# Shaping a nanobody against the RNA polymerase alpha C-terminal domain

A site that mixes nonpolar helix faces with charged side chains asks a binder to cover the former while leaving the latter paired or solvated. Here that site lay on the C-terminal domain of the bacterial RNA polymerase alpha chain, and the binder was a nanobody.

Target sequence: MKQSELRDILKLPIANSPLSHELKMVTETLGFHTFSDLLQNRTAYLLNLPGFNQHLIYEYVEFLETNQMGHLIDP

Starting nanobody: QLQLVESGGGLVQAGGSMRLSCAASRNIEYYTMGWHRQAPGKQRELVAKILRKSTFEADSVKGRFTISRDNTKNTVYLQMNSLKVEDTAVYYCAAHDLFGDASYWGQGTQVTVSS

Predicted starting complex, target first:
Amino acid sequence: MKQSELRDILKLPIANSPLSHELKMVTETLGFHTFSDLLQNRTAYLLNLPGFNQHLIYEYVEFLETNQMGHLIDP
Amino acid sequence: QLQLVESGGGLVQAGGSMRLSCAASRNIEYYTMGWHRQAPGKQRELVAKILRKSTFEADSVKGRFTISRDNTKNTVYLQMNSLKVEDTAVYYCAAHDLFGDASYWGQGTQVTVSS
Repeated sequence: MKQSELRDILKLPIANSPLSHELKMVTETLGFHTFSDLLQNRTAYLLNLPGFNQHLIYEYVEFLETNQMGHLIDP
Repeated sequence: QLQLVESGGGLVQAGGSMRLSCAASRNIEYYTMGWHRQAPGKQRELVAKILRKSTFEADSVKGRFTISRDNTKNTVYLQMNSLKVEDTAVYYCAAHDLFGDASYWGQGTQVTVSS
């Protein structure tokens, strides 16, 4: 995988992504600004934070999978 | 409680192929499923994992091993091609809950690659 592709997605502001308004609001409130910020946390940890739920975790996972980054989830 | 049972291991000659299976006792849709291996005198290492549509294979097996899953059978597979003596190990199936802290491990299946 080219480094430029990884760099693009990892640095993408969550606010500028095509994710749902709910997910964007929750991540902003919690101080997660880029997808790299989210990826440093296990999905189970994120699920326990205020505002996250299984639906939002699944949206997050699906987005990363669509962008060929699903393998980085929960290393 | 999720139970995992590996099968398909055994003796195979170098250059051969083998498919391991991991049958789960319940639906595995929301688990990251994986194969780990432990060779004598070495630490257990991740070989491959699968989360929904996303797969990963370790560099040491990339291009030779392929992980897959059949959610209708609650089963995960590891197709191993071009086997080498250094692939000799006990292979363990693992499941890690996407929505919780739980991890489950099988008892392992021995794979022995002879030259």

Structures and outcomes were computed rather than measured, with a model's interface score standing in for binding. Numbering is sequential along each chain, and all mutations were in the binder.

## Step 1. Tyr30Trp, Leu51Met and Leu98Ile

In the starting design, CDR1 Tyr30 lay against target Tyr58, and CDR2 Leu51 against target Val61 and Ile73. CDR3 Leu98 contacted target Thr43, Tyr58 and Val61, with a backbone hydrogen bond to the threonine. The three mutations were computed to be unfavorable and were dropped. No reliable pose emerged, so the cause remained unclear.

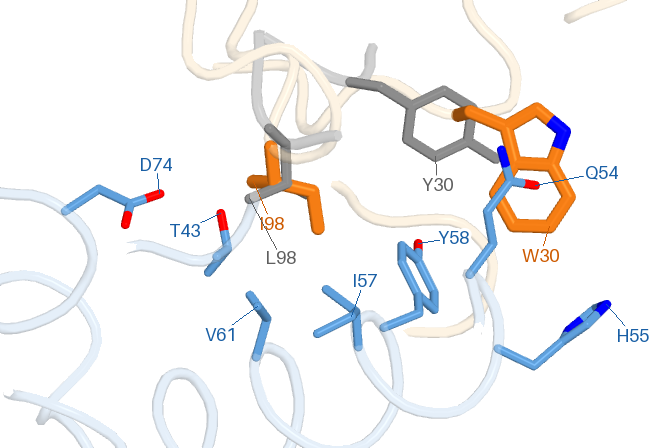
Leu98Ile and Tyr30Trp near target Thr43, Tyr58 and Val61, with old side chains gray, new ones orange and target residues blue. Here and below, any dashes link polar atoms that lie close in one sampled model; the discussion ignores those that don't recur across predictions.

## Step 2. Phe99Leu, Gly100Thr and Ser103Thr

Within CDR3, Phe99 rested on target Leu47, Gln54 and Ile57, Gly100 grazed target Ala44, and Ser103 had no stable partner. The variant was far superior by the score and became the current lead.

Leu99 met target Leu47, Gln54 and Tyr58, while the threonines added no contacts. Binder His96 gained a hydrogen bond to target Arg42 and contact with target Asp74. Binder Lys49 settled against target His71 but lost its bonds to the target backbone at Ile73 and Asp74, and binder Arg52 left target Tyr58. The smaller leucine may have let the interface reseat, although no mutation was tested alone.

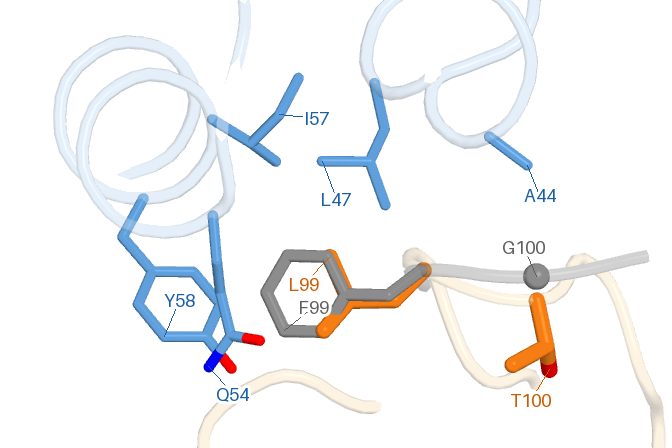
Phe99Leu and Gly100Thr with target Ala44, Leu47, Gln54, Ile57 and Tyr58.

## Step 3. Tyr31Met, Met33Ile and Asp97Glu

Tyr31 and Met33 in CDR1 and Asp97 in CDR3 made no lasting contact with the target. Their joint replacement was computed to be favorable and was carried forward. The new residues also stayed off the interface, while binder Leu98 gained target Ile73 and binder Leu51 lost target Val61. An indirect effect on loop position was plausible.

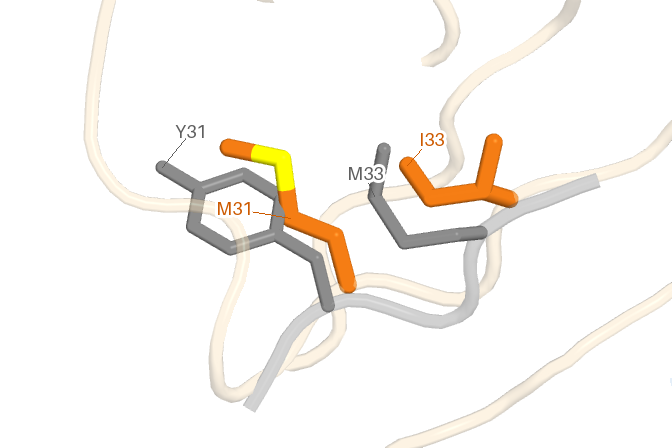
Tyr31Met and Met33Ile, with no target residue close enough to draw.

## Step 4. Glu29Asp

This mutation shortened an acidic CDR1 side chain that had no steady target partner. By the score it was superior, and it joined the current lead. Asp29 likewise did not engage the target, but binder Arg52 now lay against target Glu62, suggesting a small adjustment of the neighboring loop.

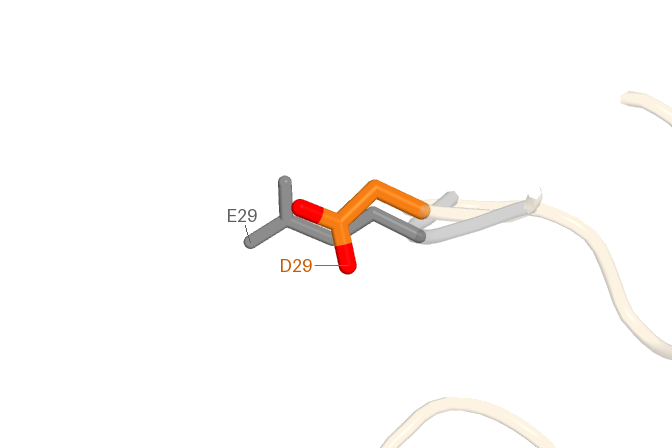
Glu29Asp, with no target residue in drawing range.

## Step 5. Tyr30Phe, Leu98Thr and Leu99Tyr

Tyr30 now contacted target Tyr58 and Val61 and hydrogen-bonded to target Glu62. Leu98 covered target Thr43, Val61 and Ile73, its backbone bonded to that of target Ala44. Leu99 sat among target Leu47, Gln54, Ile57 and Tyr58.

The combination was computed to be strongly unfavorable and was discarded. It gave no dependable pose. Losing the hydroxyl at position 30, or putting polar groups onto a largely nonpolar surface, could each have contributed.

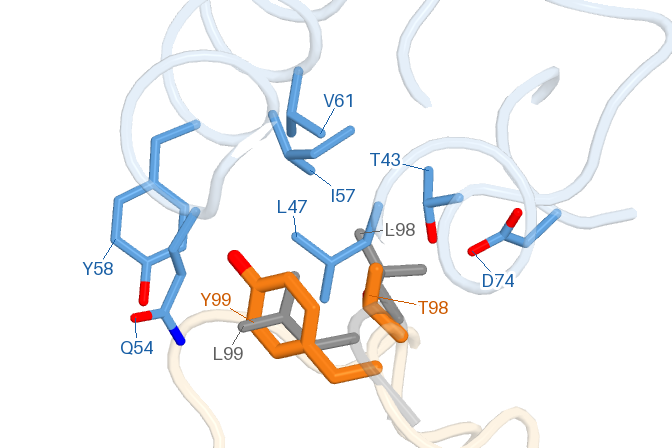
Leu99Tyr and Leu98Thr near target Thr43, Leu47, Ile57, Tyr58 and Val61.

## Step 6. Leu51Ser, Phe56Thr and Leu98Asn

In CDR2, Leu51 touched target Gly70 and Ile73, and Phe56 brushed target His71. Leu98 still covered target Thr43, Val61 and Ile73. The variant scored as far inferior to the current lead and could not be placed with confidence. Making three nonpolar side chains polar probably sacrificed hydrophobic burial, though their shares could not be separated.

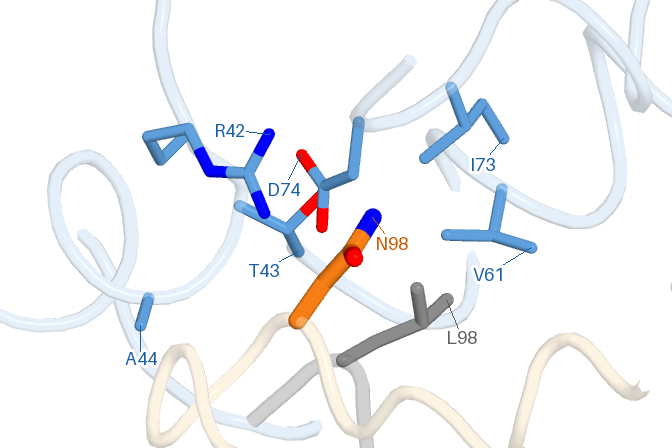
Leu98Asn laid onto the earlier pose, near target Thr43, Ala44, Val61 and Ile73.

## Step 7. Phe56Met

Methionine replaced the CDR2 ring that lightly touched target His71. The score was essentially unchanged, and Phe56 stayed. Met56 made the same glancing contact, which suggested that the ring contributed little.

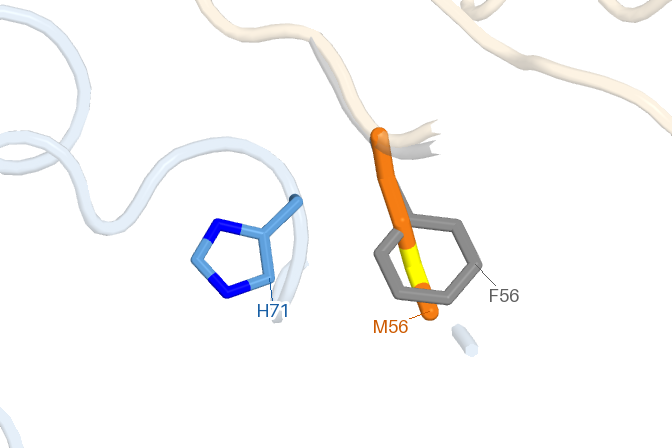
Phe56Met beside target His71.

## Step 8. Ser54Phe

CDR2 Ser54 hydrogen-bonded to target Glu65 through both backbone and side chain. It also lay against target Gly70 and bonded to that residue's backbone. Phenylalanine here was computed to be highly unfavorable and was not kept. No trustworthy pose resulted, but a bulky ring lacking a hydroxyl would likely both crowd this close approach and break its polar network.

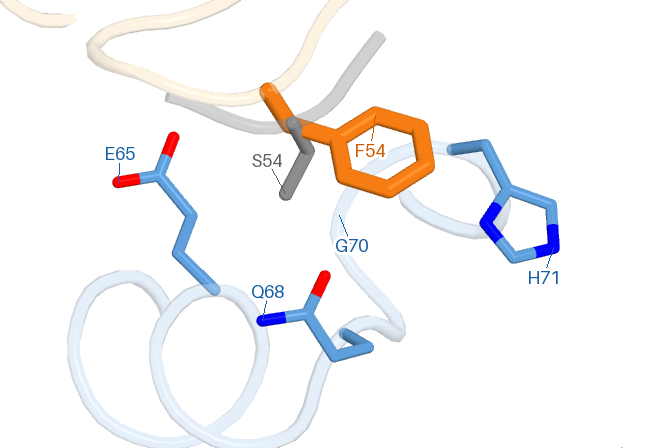
Ser54Phe with target Glu65, Gln68, Gly70 and His71.

## Step 9. Tyr30Leu

Leucine replaced the CDR1 tyrosine that rested on target Tyr58 and Val61 and bonded to target Glu62. The result was inferior by the score, so the current lead stood.

Leu30 kept both nonpolar contacts but not the hydrogen bond. Binder Arg52 also lost its contact and salt bridge with target Glu62, and binder Leu98 left target Val61. Tyrosine therefore appeared to help organize the interface around the glutamate.

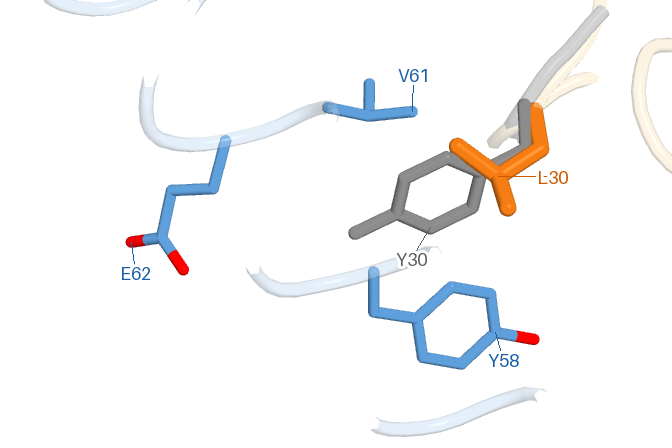
Tyr30Leu with target Tyr58, Val61 and Glu62.

## Step 10. Lys49Thr

CDR2 Lys49 lay along target His71 and hydrogen-bonded to its backbone. The mutation was computed to be strongly unfavorable, and lysine was retained.

Thr49 made no steady contact, and the pose shifted. Binder Leu51 lost target Ile73, and binder Ser54 lost both bonds to target Glu65. Threonine was probably too short to supply an anchor that had held CDR2 in register.

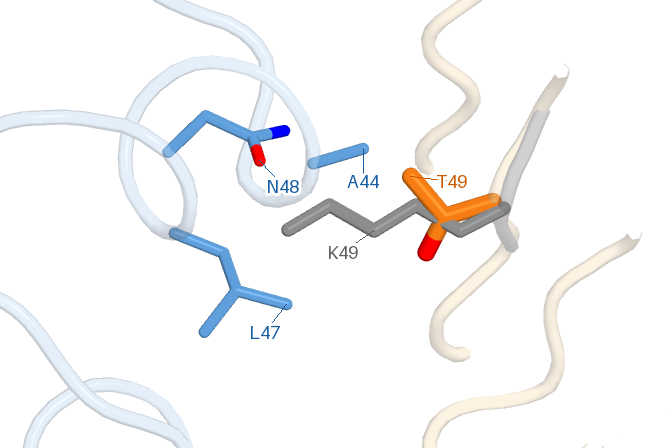
Lys49Thr, with the old binder laid onto the new pose, and target Ala44, Leu47 and Asn48.

## Step 11. Glu57Tyr

Tyrosine replaced a CDR2 glutamate with no persistent target contact. This variant proved superior by the score and became the current lead. Tyr57 found no stable partner either, so the contacts did not explain the gain.

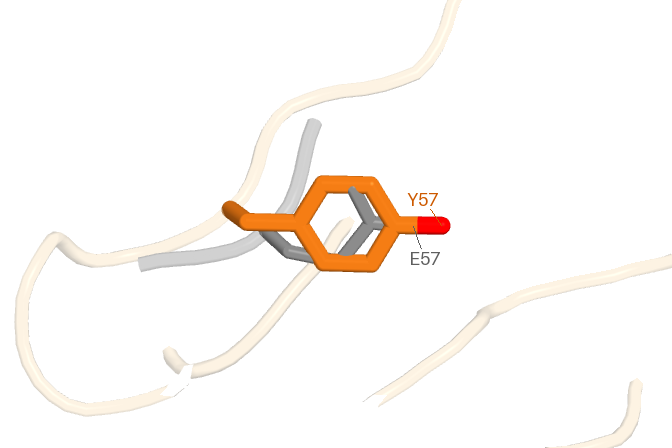
Glu57Tyr, with no target residue near enough to show.

## Step 12. Asp101Tyr

CDR3 Asp101 formed a salt bridge with target Arg42 while sitting near the like charge of target Asp74. The mutant was far inferior by the score and was set aside.

Tyr101 leaned on target Arg42 and Ala44, and binder Leu98 traded target Thr43 for target Asp74. The salt bridge was apparently worth more than the added packing and any relief from repulsion.

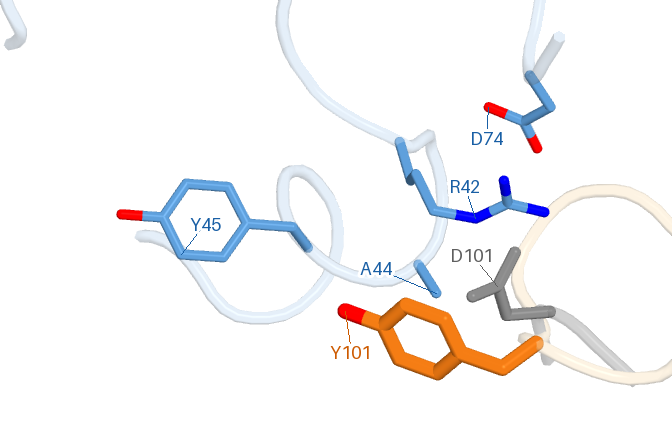
Asp101Tyr with target Arg42, Ala44, Tyr45 and Asp74.

## Step 13. Phe56Ala

Phe56, which now rested on target His71, was cut back to alanine. The computed effect was neutral, leaving the current lead in place. Ala56 still reached the histidine, consistent with the indifference to side chain seen in step 7.

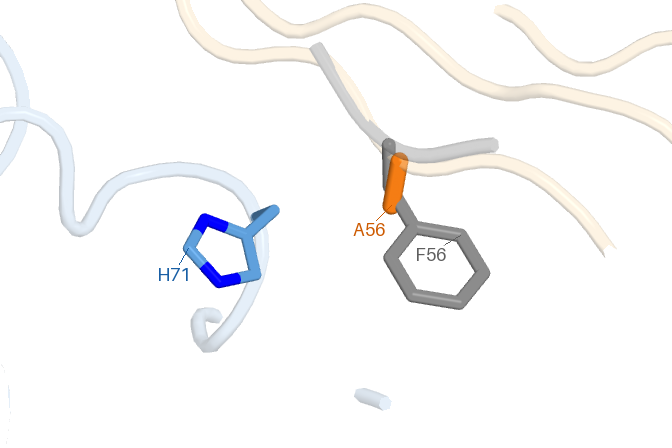
Phe56Ala beside target His71.

## Step 14. Thr100Ser

This mutation removed a methyl group from the CDR3 residue that skimmed target Ala44. The two designs scored about equally, and Thr100 remained. Serine kept the marginal contact, so the methyl seemed dispensable.

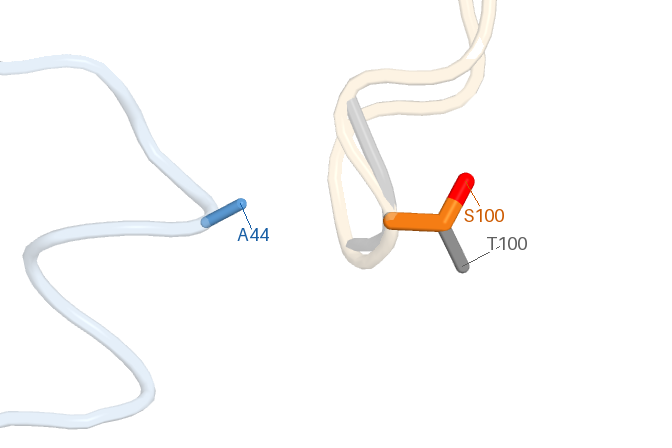
Thr100Ser beside target Ala44.

## Step 15. Phe56Ser, His96Asp and Thr100Met

Phe56 contacted target His71, and Thr100 grazed target Ala44. CDR3 His96 hydrogen-bonded to target Arg42 and Asp74 and lay against the latter. Together the mutations were computed to be very unfavorable and were rejected.

The pose was uncertain. A carboxylate at position 96 might have repelled target Asp74, but the longer side chain at 100 or the serine at 56 could also have mattered.

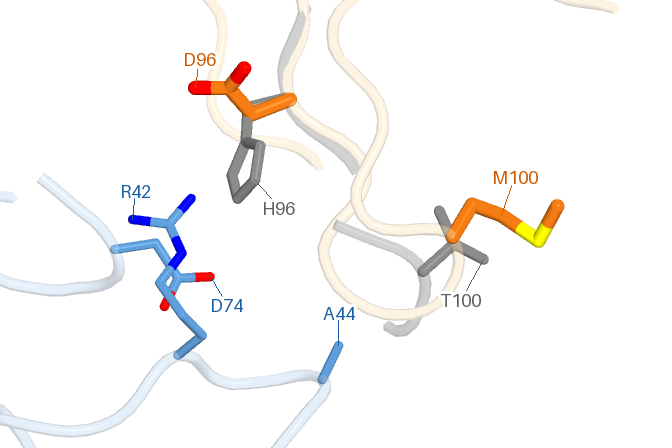
His96Asp and Thr100Met laid onto the earlier pose, with target Arg42, Ala44 and Asp74.

## Step 16. Thr100Phe

An aromatic ring replaced the threonine that only just reached target Ala44. The score placed this variant far below the current lead.

Phe100 touched the alanine no more firmly. Binder Leu98 gained contact with target Asp74 but lost its backbone bond to target Ala44, suggesting that the added bulk displaced CDR3.

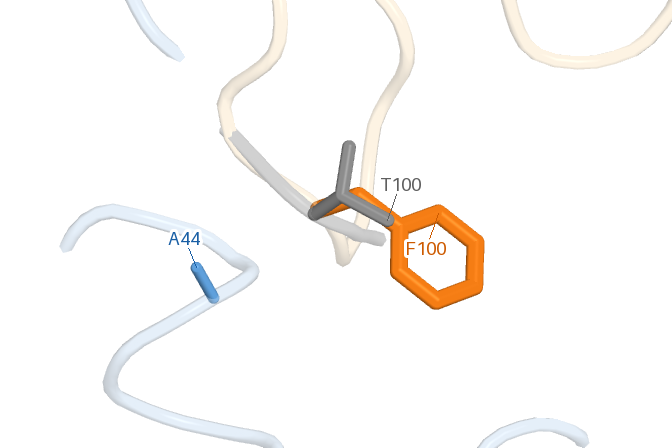
Thr100Phe beside target Ala44.

## Step 17. Leu51Ser, His96Asp and Asp101Trp

Leu51 now lay on target Glu65 and Gly70. His96 bonded to target Arg42 and Asp74, and Asp101 paired with the same arginine. The set was computed to be strongly unfavorable and was not adopted. No pose could be assigned reliably. Loss of the salt bridge, as in step 12, was one plausible cause, but the other two mutations had also appeared in far inferior variants.

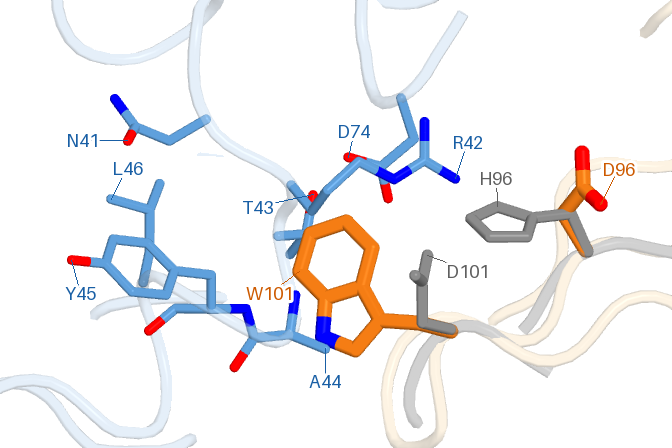
Asp101Trp and His96Asp laid onto the earlier pose, near target Arg42, Ala44, Tyr45 and Asp74.

## The final design

The best design came from step 11 and carried Glu29Asp, Tyr31Met, Met33Ile, Glu57Tyr, Asp97Glu, Phe99Leu, Gly100Thr and Ser103Thr. It was far superior to the start by the score, and its interface was predicted with confidence.

Final sequence: QLQLVESGGGLVQAGGSMRLSCAASRNIDYMTIGWHRQAPGKQRELVAKILRKSTFYADSVKGRFTISRDNTKNTVYLQMNSLKVEDTAVYYCAAHELLTDATYWGQGTQVTVSS

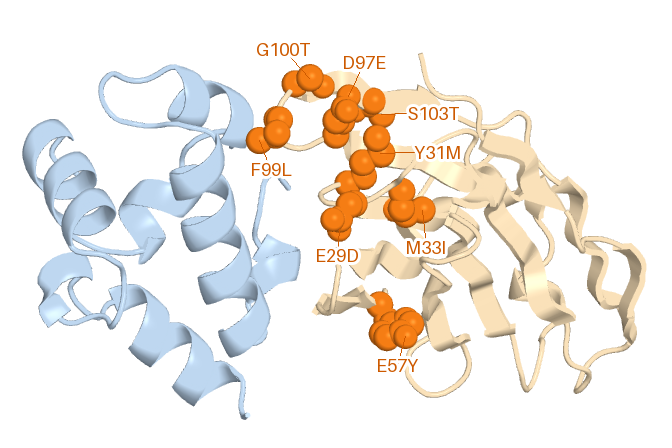
The final complex, with the target pale blue, the binder pale orange and side chains that differ from the start as orange spheres.

## What the target wants from a binder

The predictions favored leucines at binder positions 98 and 99, covering the nonpolar surface around target Leu47, Ile57, Tyr58, Val61 and Ile73. Binder Tyr30 suited the edge of that surface, combining packing with a hydrogen bond to target Glu62.

Polar anchors flanked this core. In CDR2, the long Lys49 reached the backbone of target His71, Arg52 paired with target Glu62, and the small Ser54 bonded to target Glu65 and Gly70. In CDR3, His96 bridged target Arg42 and Asp74, and Asp101 countered the arginine's charge. Binder position 56 tolerated methionine or alanine, and several gains came from residues outside the interface.

The predictions argued against bulky rings at binder positions 54 and 100, shortening Lys49, and giving up the Tyr30 hydrogen bond or the Asp101 salt bridge. Polar replacements for the leucines at 51, 98 and 99 and an acid at 96 also appeared unfavorable, although these were tested only in combinations.